Mutating a minibinder against a Nicotiana attenuata cystatin domain

The target is a cystatin domain-containing protein from the wild tobacco Nicotiana attenuata, and the sequence used here may be one domain of it.

Target sequence: MRIARSGTSITGSGMRARLGFDISVHPGASFMASIAQLRSYLKNPKEKQIYTELCNLVIGIFNSQNPKEYEFVEIVKVNASFAAGTWFYFTFQARDTDDAVKIFQALVWDGINGTRKVEFCRLKKFIK

Starting binder, 73 residues long: MHAFALEVEIPDDFTGPTEGIRVDDELKPEITAGRRPDGTRILVALFRVPEPDEAPDAAQRIQRAIKDVVLAQ

Computed backbone of the complex, before any changes:
């Protein structure tokens, strides 16, 4: 039996957020204590709807804080870490008013107690 | 099959039962109540998946199901 800890504490949004979006392969049970990629929404419409609703919440908040408006297009990738809820690391596409598609990164808390918080949403910078 | 454990912190104001929680007909996680050394109340879900790379999705499913139990109070 393999025991994995969940509930990773997030410190320093810049560095951990960048690393959390770049994970593309799960390293097994020990990785359950940190950030892992979710894939089942690709085959499960209910899960995809849940994540899409969170991405729409995110882009709505982004639009309220910025002069250019974007419309959600599609999820690119979802990573997560687990605590008293889930930290979702969403990478998604959204289209601006000029019909250009951009990639966004967002960190969203979805708490067991029903609380939700958008920690940030930003245009993805092309950094390796 | 590969076995995993998920710890889920539960809110201090949760007053519902922590025994006999059943949250997924496919995964059928075995859920038991516990506490961390600092006193934090947790549920520990033991579950199995065919391949290790399926564990994150299964864990998210279980945590969301536990959230539904918590919010039903």
């Amino acid at each position: 039996m393999r025991i994995a800890r969940s509930g990773t504490s997030i410190t320093g949004s810049g560095m951990r957020a960048r690393l959390g979006f770049d994970i593309s392969v799960h390293p097994g049970a020990s990785f359950m204590a940190s950030i892992a990629q979710l894939r089942s929404y690709l085959k499960n419409p209910k899960e995809k709807q849940i994540y899409t609703e969170l991405c729409n919440l995110v882009i709505g908040i982004f639009n309220s804080q910025n002069p250019k408006e974007y419309e959600f297009v599609e999820i690119v990738k979802v990573n997560a870490s687990f605590a008293a809820g889930t930290w979702f690391y969403f990478t998604f596409q959204a289209r601006d008013t000029d019909d250009a598609v951009k990639i966004f990164q967002a960190l969203v808390w979805d708490g067991i107690n029903g609380t939700r918080k958008v920690e940030f949403c930003r245009l993805k910078k092309f950094i390796k | 099959m590969h076995a995993f454990a998920l710890e889920v912190e539960i809110p201090d104001d949760f007053t519902g039962p922590t025994e006999g929680i059943r949250v997924d007909d496919e995964l059928k996680p075995e859920i038991t109540a516990g506490r961390r050394p600092d006193g934090t109340r947790i549920l520990v879900a033991l579950f199995r998946v065919p391949e290790p790379d399926e564990a994150p999705d299964a864990a998210q499913r279980i945590q969301r199901a536990i959230k539904d139990v918590v919010l039903a109070q």

The site on the target includes a loop and helix from Ala36 to Tyr51, a strand-and-loop region from Phe82 to Phe88, and another from Asp110 to Arg116. The binder faces it with its helix and first strand. All structures and outcomes here are predictions rather than measurements, so real binding may differ. Each variant adds a mutation to the working design, the best one so far, and is compared with it.

1. Problem: What does P56Y do, early in the binder's helix? Solution: It comes out behind in the prediction. Pro56 rests against the target's Ala36, whereas the tyrosine variant cannot be placed reliably on the target. A compact residue may fit this spot better than a large aromatic ring.

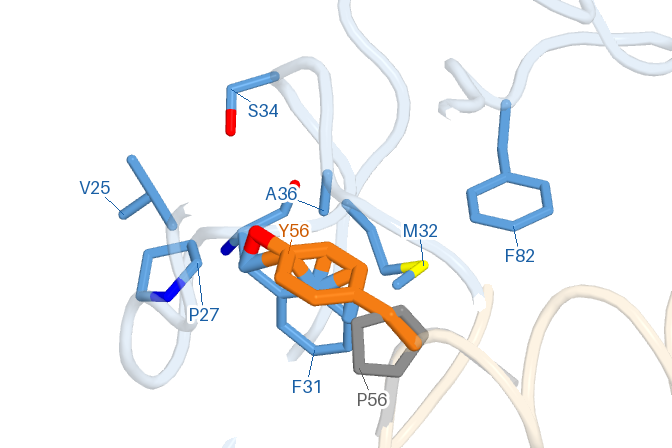
P56Y is shown with target residues including Pro27, Phe31 and Ala36, with the old side chain gray, the new one orange and the target's residues blue. Throughout, dashed lines are the polar contacts of just the one model drawn; a bond that most other predictions lack is treated as absent in the text.

2. Problem: How does L71A, at the helix's far end, fare? Solution: It is predicted to weaken binding. Leu71 lies against the target's Asn113 and Gly114, and with alanine the binder's position becomes uncertain. A methyl group is probably too small to cover this loop.

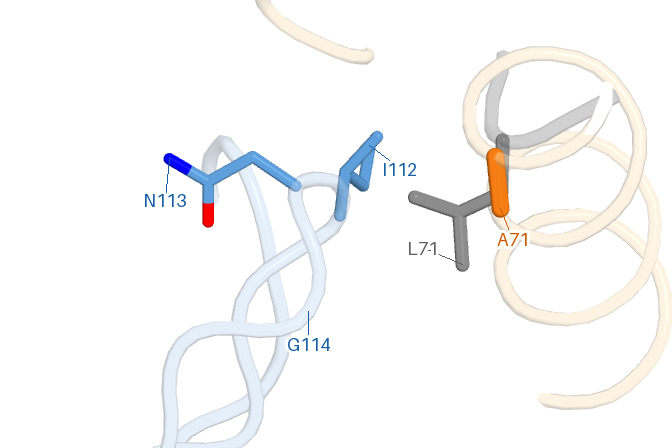
L71A is shown beside the target's Ile112, Asn113 and Gly114.

3. Problem: What follows from lengthening an acidic side chain in the helix with D57E? Solution: The variant underperforms in silico. Asp57 hydrogen-bonds to the target's backbone at Arg39 and Ser40, and to the Ser40 side chain. Glutamate keeps the charge but yields no dependable arrangement of the complex, suggesting that its extra carbon overshoots these partners.

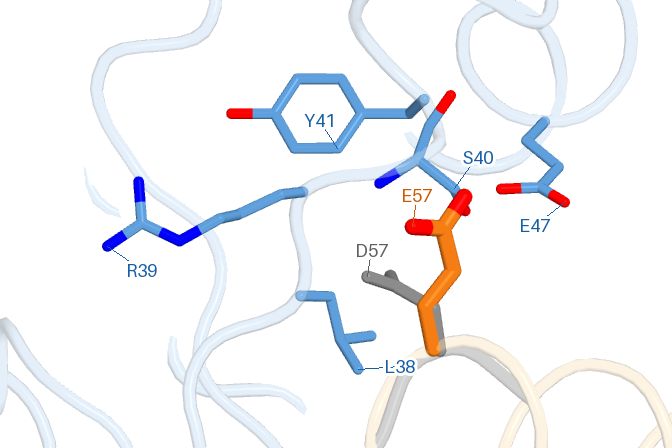
D57E is overlaid on the earlier design's pose, near the target's Leu38, Arg39 and Ser40.

4. Problem: How does the helix respond to K67N? Solution: The mutation is predicted to destabilize the complex. Lys67 forms a salt bridge with the target's Asp110 and leans on its Ile112. Short, neutral asparagine likely replaces neither interaction, though its placement is too uncertain to tell.

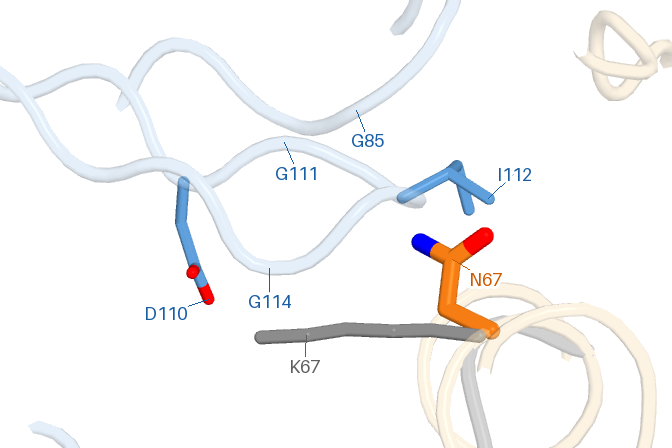
K67N is overlaid on the earlier design's pose, near the target's Asp110 and Ile112.

5. Problem: What happens with K28P, in a binder loop? Solution: It comes out far ahead in the prediction and becomes the working design. Neither residue has a lasting contact with the target, but the binder shifts. Its Arg61 gains a hydrogen bond to the target's Ser40 and a salt bridge to Glu47, and its Gln63 bonds to the target's Ala83 backbone. Proline restricts backbone motion, so it may act indirectly by stiffening the loop.

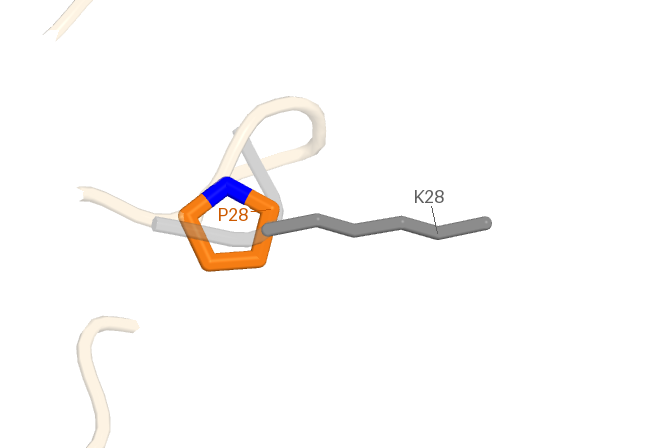
K28P is shown with no target residue near enough to draw.

6. Problem: What does Q63M do in the middle of the helix? Solution: It is predicted to strengthen binding and joins K28P in the working design. Gln63 hydrogen-bonds to the target's Thr86 and to the backbone of Ala83 and Gly85. Methionine gives up those bonds and settles against Phe82 and Gly85. As the binder moves, its Gln60 presses on the target's Thr86, its Ile66 meets Ile112 while its Val8 leaves it, and its Arg61 lets go of Ser40. A flexible nonpolar chain seems to suit the Phe82 ring.

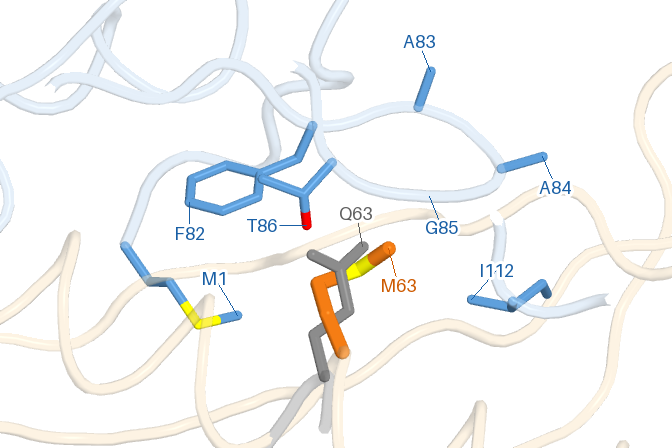
Q63M is shown among target residues including Phe82, Gly85, Thr86 and Ile112.

7. Problem: Does L46I, in the binder's third strand, matter? Solution: The prediction is about level, so leucine stays. The binder's position changes, but neither isomer holds a contact with the target.

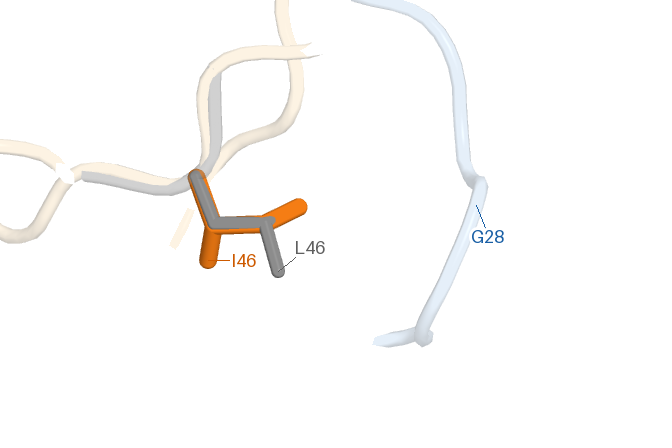
L46I is shown near the target's Gly28, with the old binder overlaid on the new pose.

8. Problem: How does E9Y fare in the first strand? Solution: It underperforms in silico. Glutamate and tyrosine both merely graze the target's Ala83, Ala84 and Ile112, so the contacts do not explain the loss.

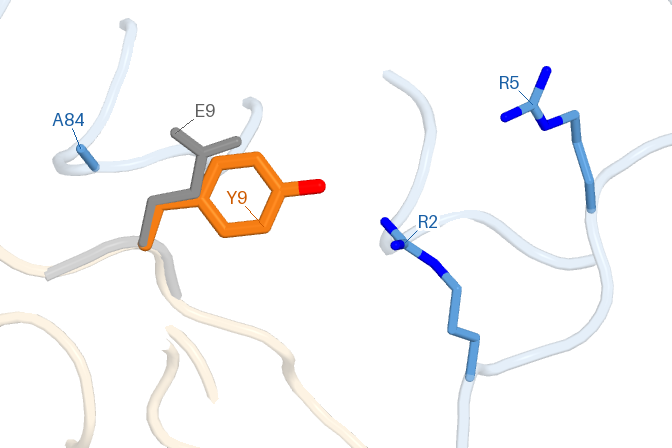
E9Y is shown with the target's Arg2, Arg5 and Ala84.

9. Problem: What comes of putting a ring at the helix's end with L71Y? Solution: Binding is predicted to weaken greatly. Tyrosine meets the target's Asn113 and Gly114 as leucine does, but the binder's Gln60 no longer rests on the target's Thr86. The rigid ring may disturb how the helix sits.

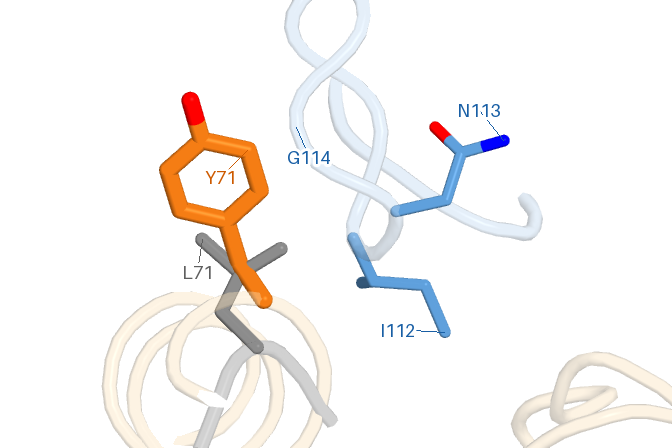
L71Y is shown against the target's Ile112, Asn113 and Gly114.

10. Problem: What does adding a charge early in the helix with A55E do? Solution: The variant falls behind in the prediction. Neither residue steadily touches the target. The binder's Phe4 and Pro11 gain contacts with the target's Arg2 and Ile112, respectively, while its Ile66 loses Ile112, so any cost appears indirect.

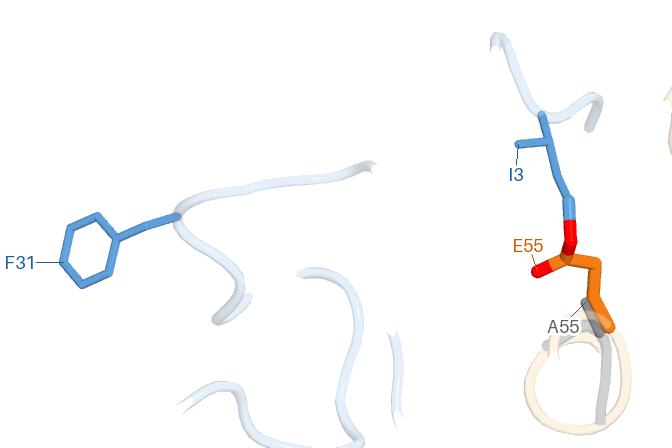
A55E is shown with the target's Ile3 and Phe31.

11. Problem: What about reversing a first-strand charge with E9K? Solution: It performs about the same in silico and is not kept. Lysine only brushes the target's Ala84 and Ile112, suggesting that the sign of the charge matters little here.

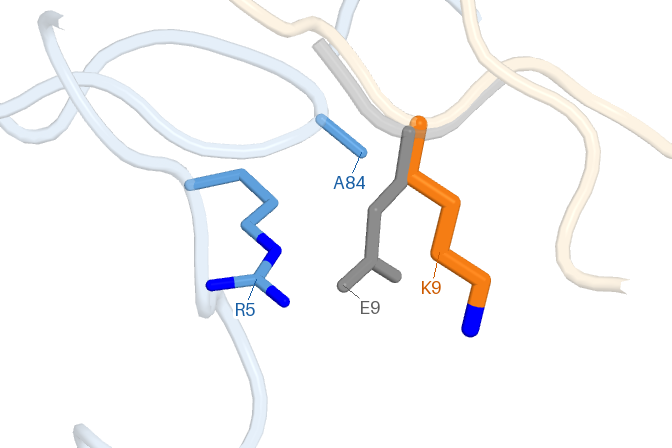
E9K is shown with the target's Arg5 and Ala84.

12. Problem: What follows from removing a helix charge with D57N? Solution: It is predicted to destabilize the complex. Asparagine keeps the hydrogen bonds to the target's Arg39 and Ser40 and removes a like charge near Glu47. However, it loses close packing with Leu38 and Arg39, and the binder's Gln60 loses its packing against the target's Thr86. Charged aspartate may be the better partner for backbone NH groups.

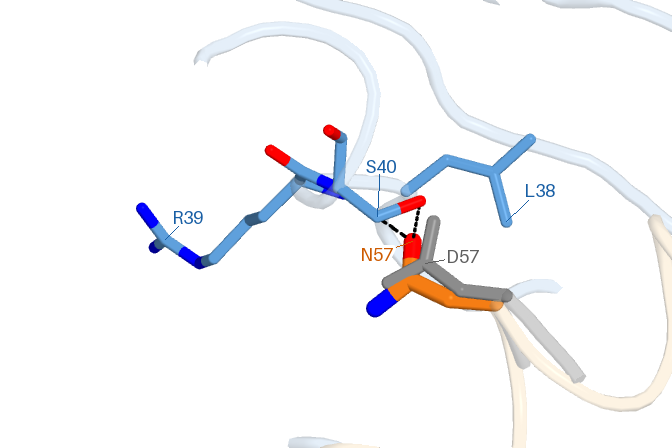
D57N is shown beside the target's Leu38, Arg39 and Ser40.

13. Problem: How does D57H fare at the same position? Solution: It comes out far behind in the prediction. Histidine still bonds to the target's backbone but misses the Ser40 side chain. The binder shifts, its Gln60 loosens from Thr86, and its Arg61 loses the salt bridge to the target's Glu47. The ring is probably too bulky.

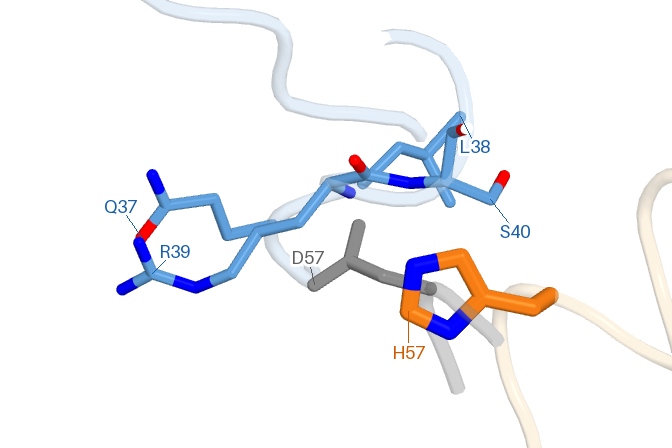
D57H is shown beside the target's Gln37, Leu38, Arg39 and Ser40.

14. Problem: What does M63Y do at mid-helix? Solution: It underperforms by a wide margin in silico. Tyrosine leaves the target's Phe82, reaches Met1 and hydrogen-bonds to the backbone of Asp110 and Ile112. The binder's Gln60 and Ile66 lose their packing against Thr86 and Ile112. The new bonds apparently cannot repay the lost fit.

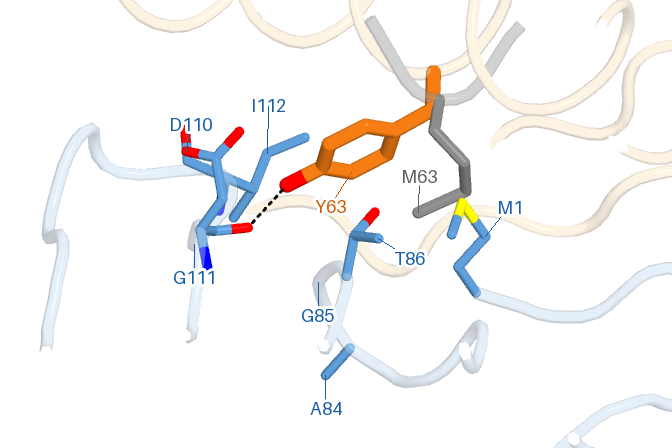
M63Y is shown among target residues including Met1, Gly85, Asp110 and Ile112.

15. Problem: How does the first strand take F4M? Solution: Predicted binding hardly changes, and the mutation is set aside. Phe4 has no persistent target contact in the working design, and methionine reaches the target's Met1 without evident benefit.

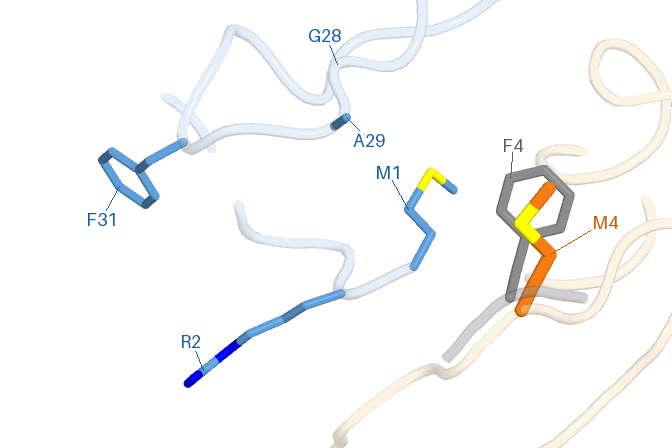
F4M is shown with target residues including Met1, Gly28 and Ala29.

16. Problem: What happens when L6A trims a first-strand side chain? Solution: The variant roughly ties in the prediction and is not adopted. Leu6 touches the target's Phe82, whereas alanine meets Met1 and Ile3. Neighboring binder residues also engage the target's N-terminus, including a backbone hydrogen bond from Glu7 to Arg2, while the binder's Val70 loses Ile112. The gains and losses may cancel.

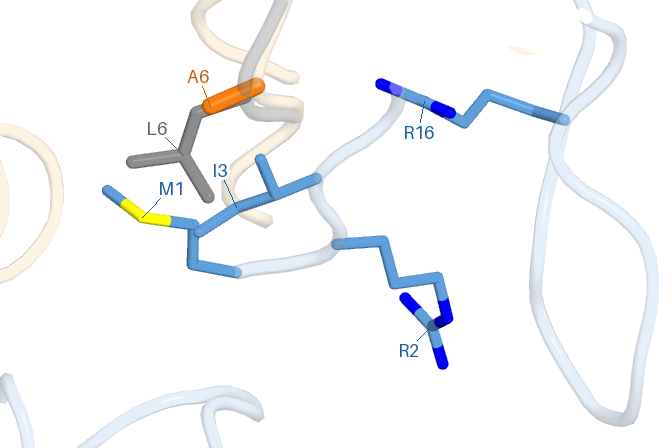
L6A is shown near the target's Met1, Arg2 and Ile3, with the old binder overlaid on the new pose.

17. Problem: What does a charge in the third strand, L46R, bring? Solution: It runs about even in silico, leaving the working design unchanged. Arginine, like leucine, finds no stable partner on the target, although the binder's Ala59 picks up the target's Phe31.

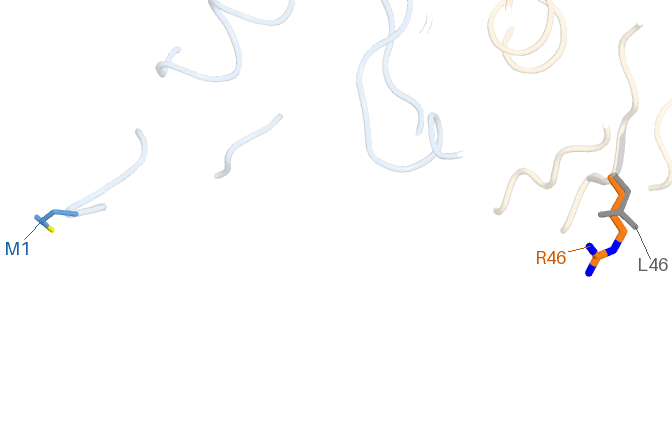
L46R is shown with the target's Met1.

18. Problem: How does L71F fare at the helix's end? Solution: It is predicted to destabilize the complex severely. Phenylalanine leaves the target's Asn113 and Gly114 for Ile112, and the binder shifts. Its Glu9 and Pro11 gain contacts, but its Ile66 and Val70 lose Ile112 and its Arg61 loses Glu47. As with tyrosine, a ring here seems to unseat the helix.

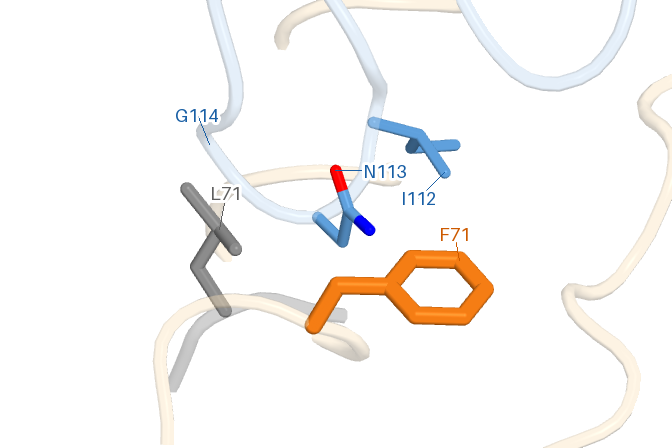
L71F is shown beside the target's Ile112, Asn113 and Gly114.

19. Problem: What does enlarging a first-strand side chain with L6F do? Solution: The prediction is essentially unchanged, so Leu6 stays. Phenylalanine touches the target's Ile3 instead of Phe82, while the binder's Val8 gains Ala84 and its Val70 loses Ile112. As with alanine, one set of contacts seems to substitute for another.

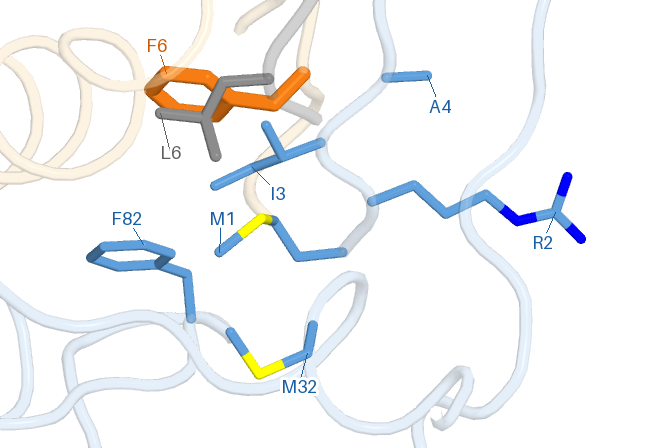
L6F is shown with target residues including Ile3 and Phe82.

The best design overall carries K28P and Q63M. It comes out far ahead of the start in the prediction, and its interface is modelled with confidence.

Final sequence: MHAFALEVEIPDDFTGPTEGIRVDDELPPEITAGRRPDGTRILVALFRVPEPDEAPDAAQRIMRAIKDVVLAQ

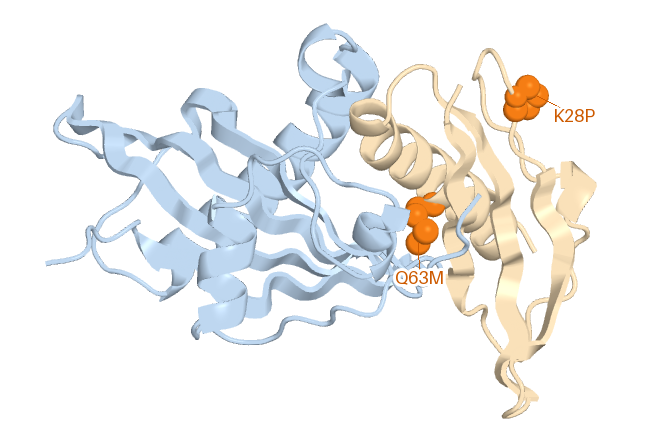
The final complex is shown with the target pale blue, the binder pale orange, and the side chains changed by K28P and Q63M as orange spheres.

The predictions favor a binder whose helix is anchored along its length. At the near end, they favor compact Pro56 against the target's Pro27 and Ala36, and short, charged Asp57 bonding to Arg39 and Ser40. In the middle, the binder's Ala59, Gln60 and flexible, nonpolar Met63 gather around the target's Phe82. The binder's basic residues meet the target's acids: Arg61 pairs with Glu47, and Arg64 and Lys67 with Asp110. At the far end, aliphatic Ile66, Val70 and Leu71 cover the target's Ile112 to Gly114. Away from the interface, proline is favored at binder position 28.

Binder positions 4, 6 and 46 tolerate the substitutions tried without gaining from them. The predictions disfavor replacing Asp57 even with its close relatives, exchanging Lys67 for asparagine or Leu71 for alanine, and placing glutamate at 55 or tyrosine at 9 or 56. Above all, they favor keeping aromatic rings out of positions 57, 63 and 71.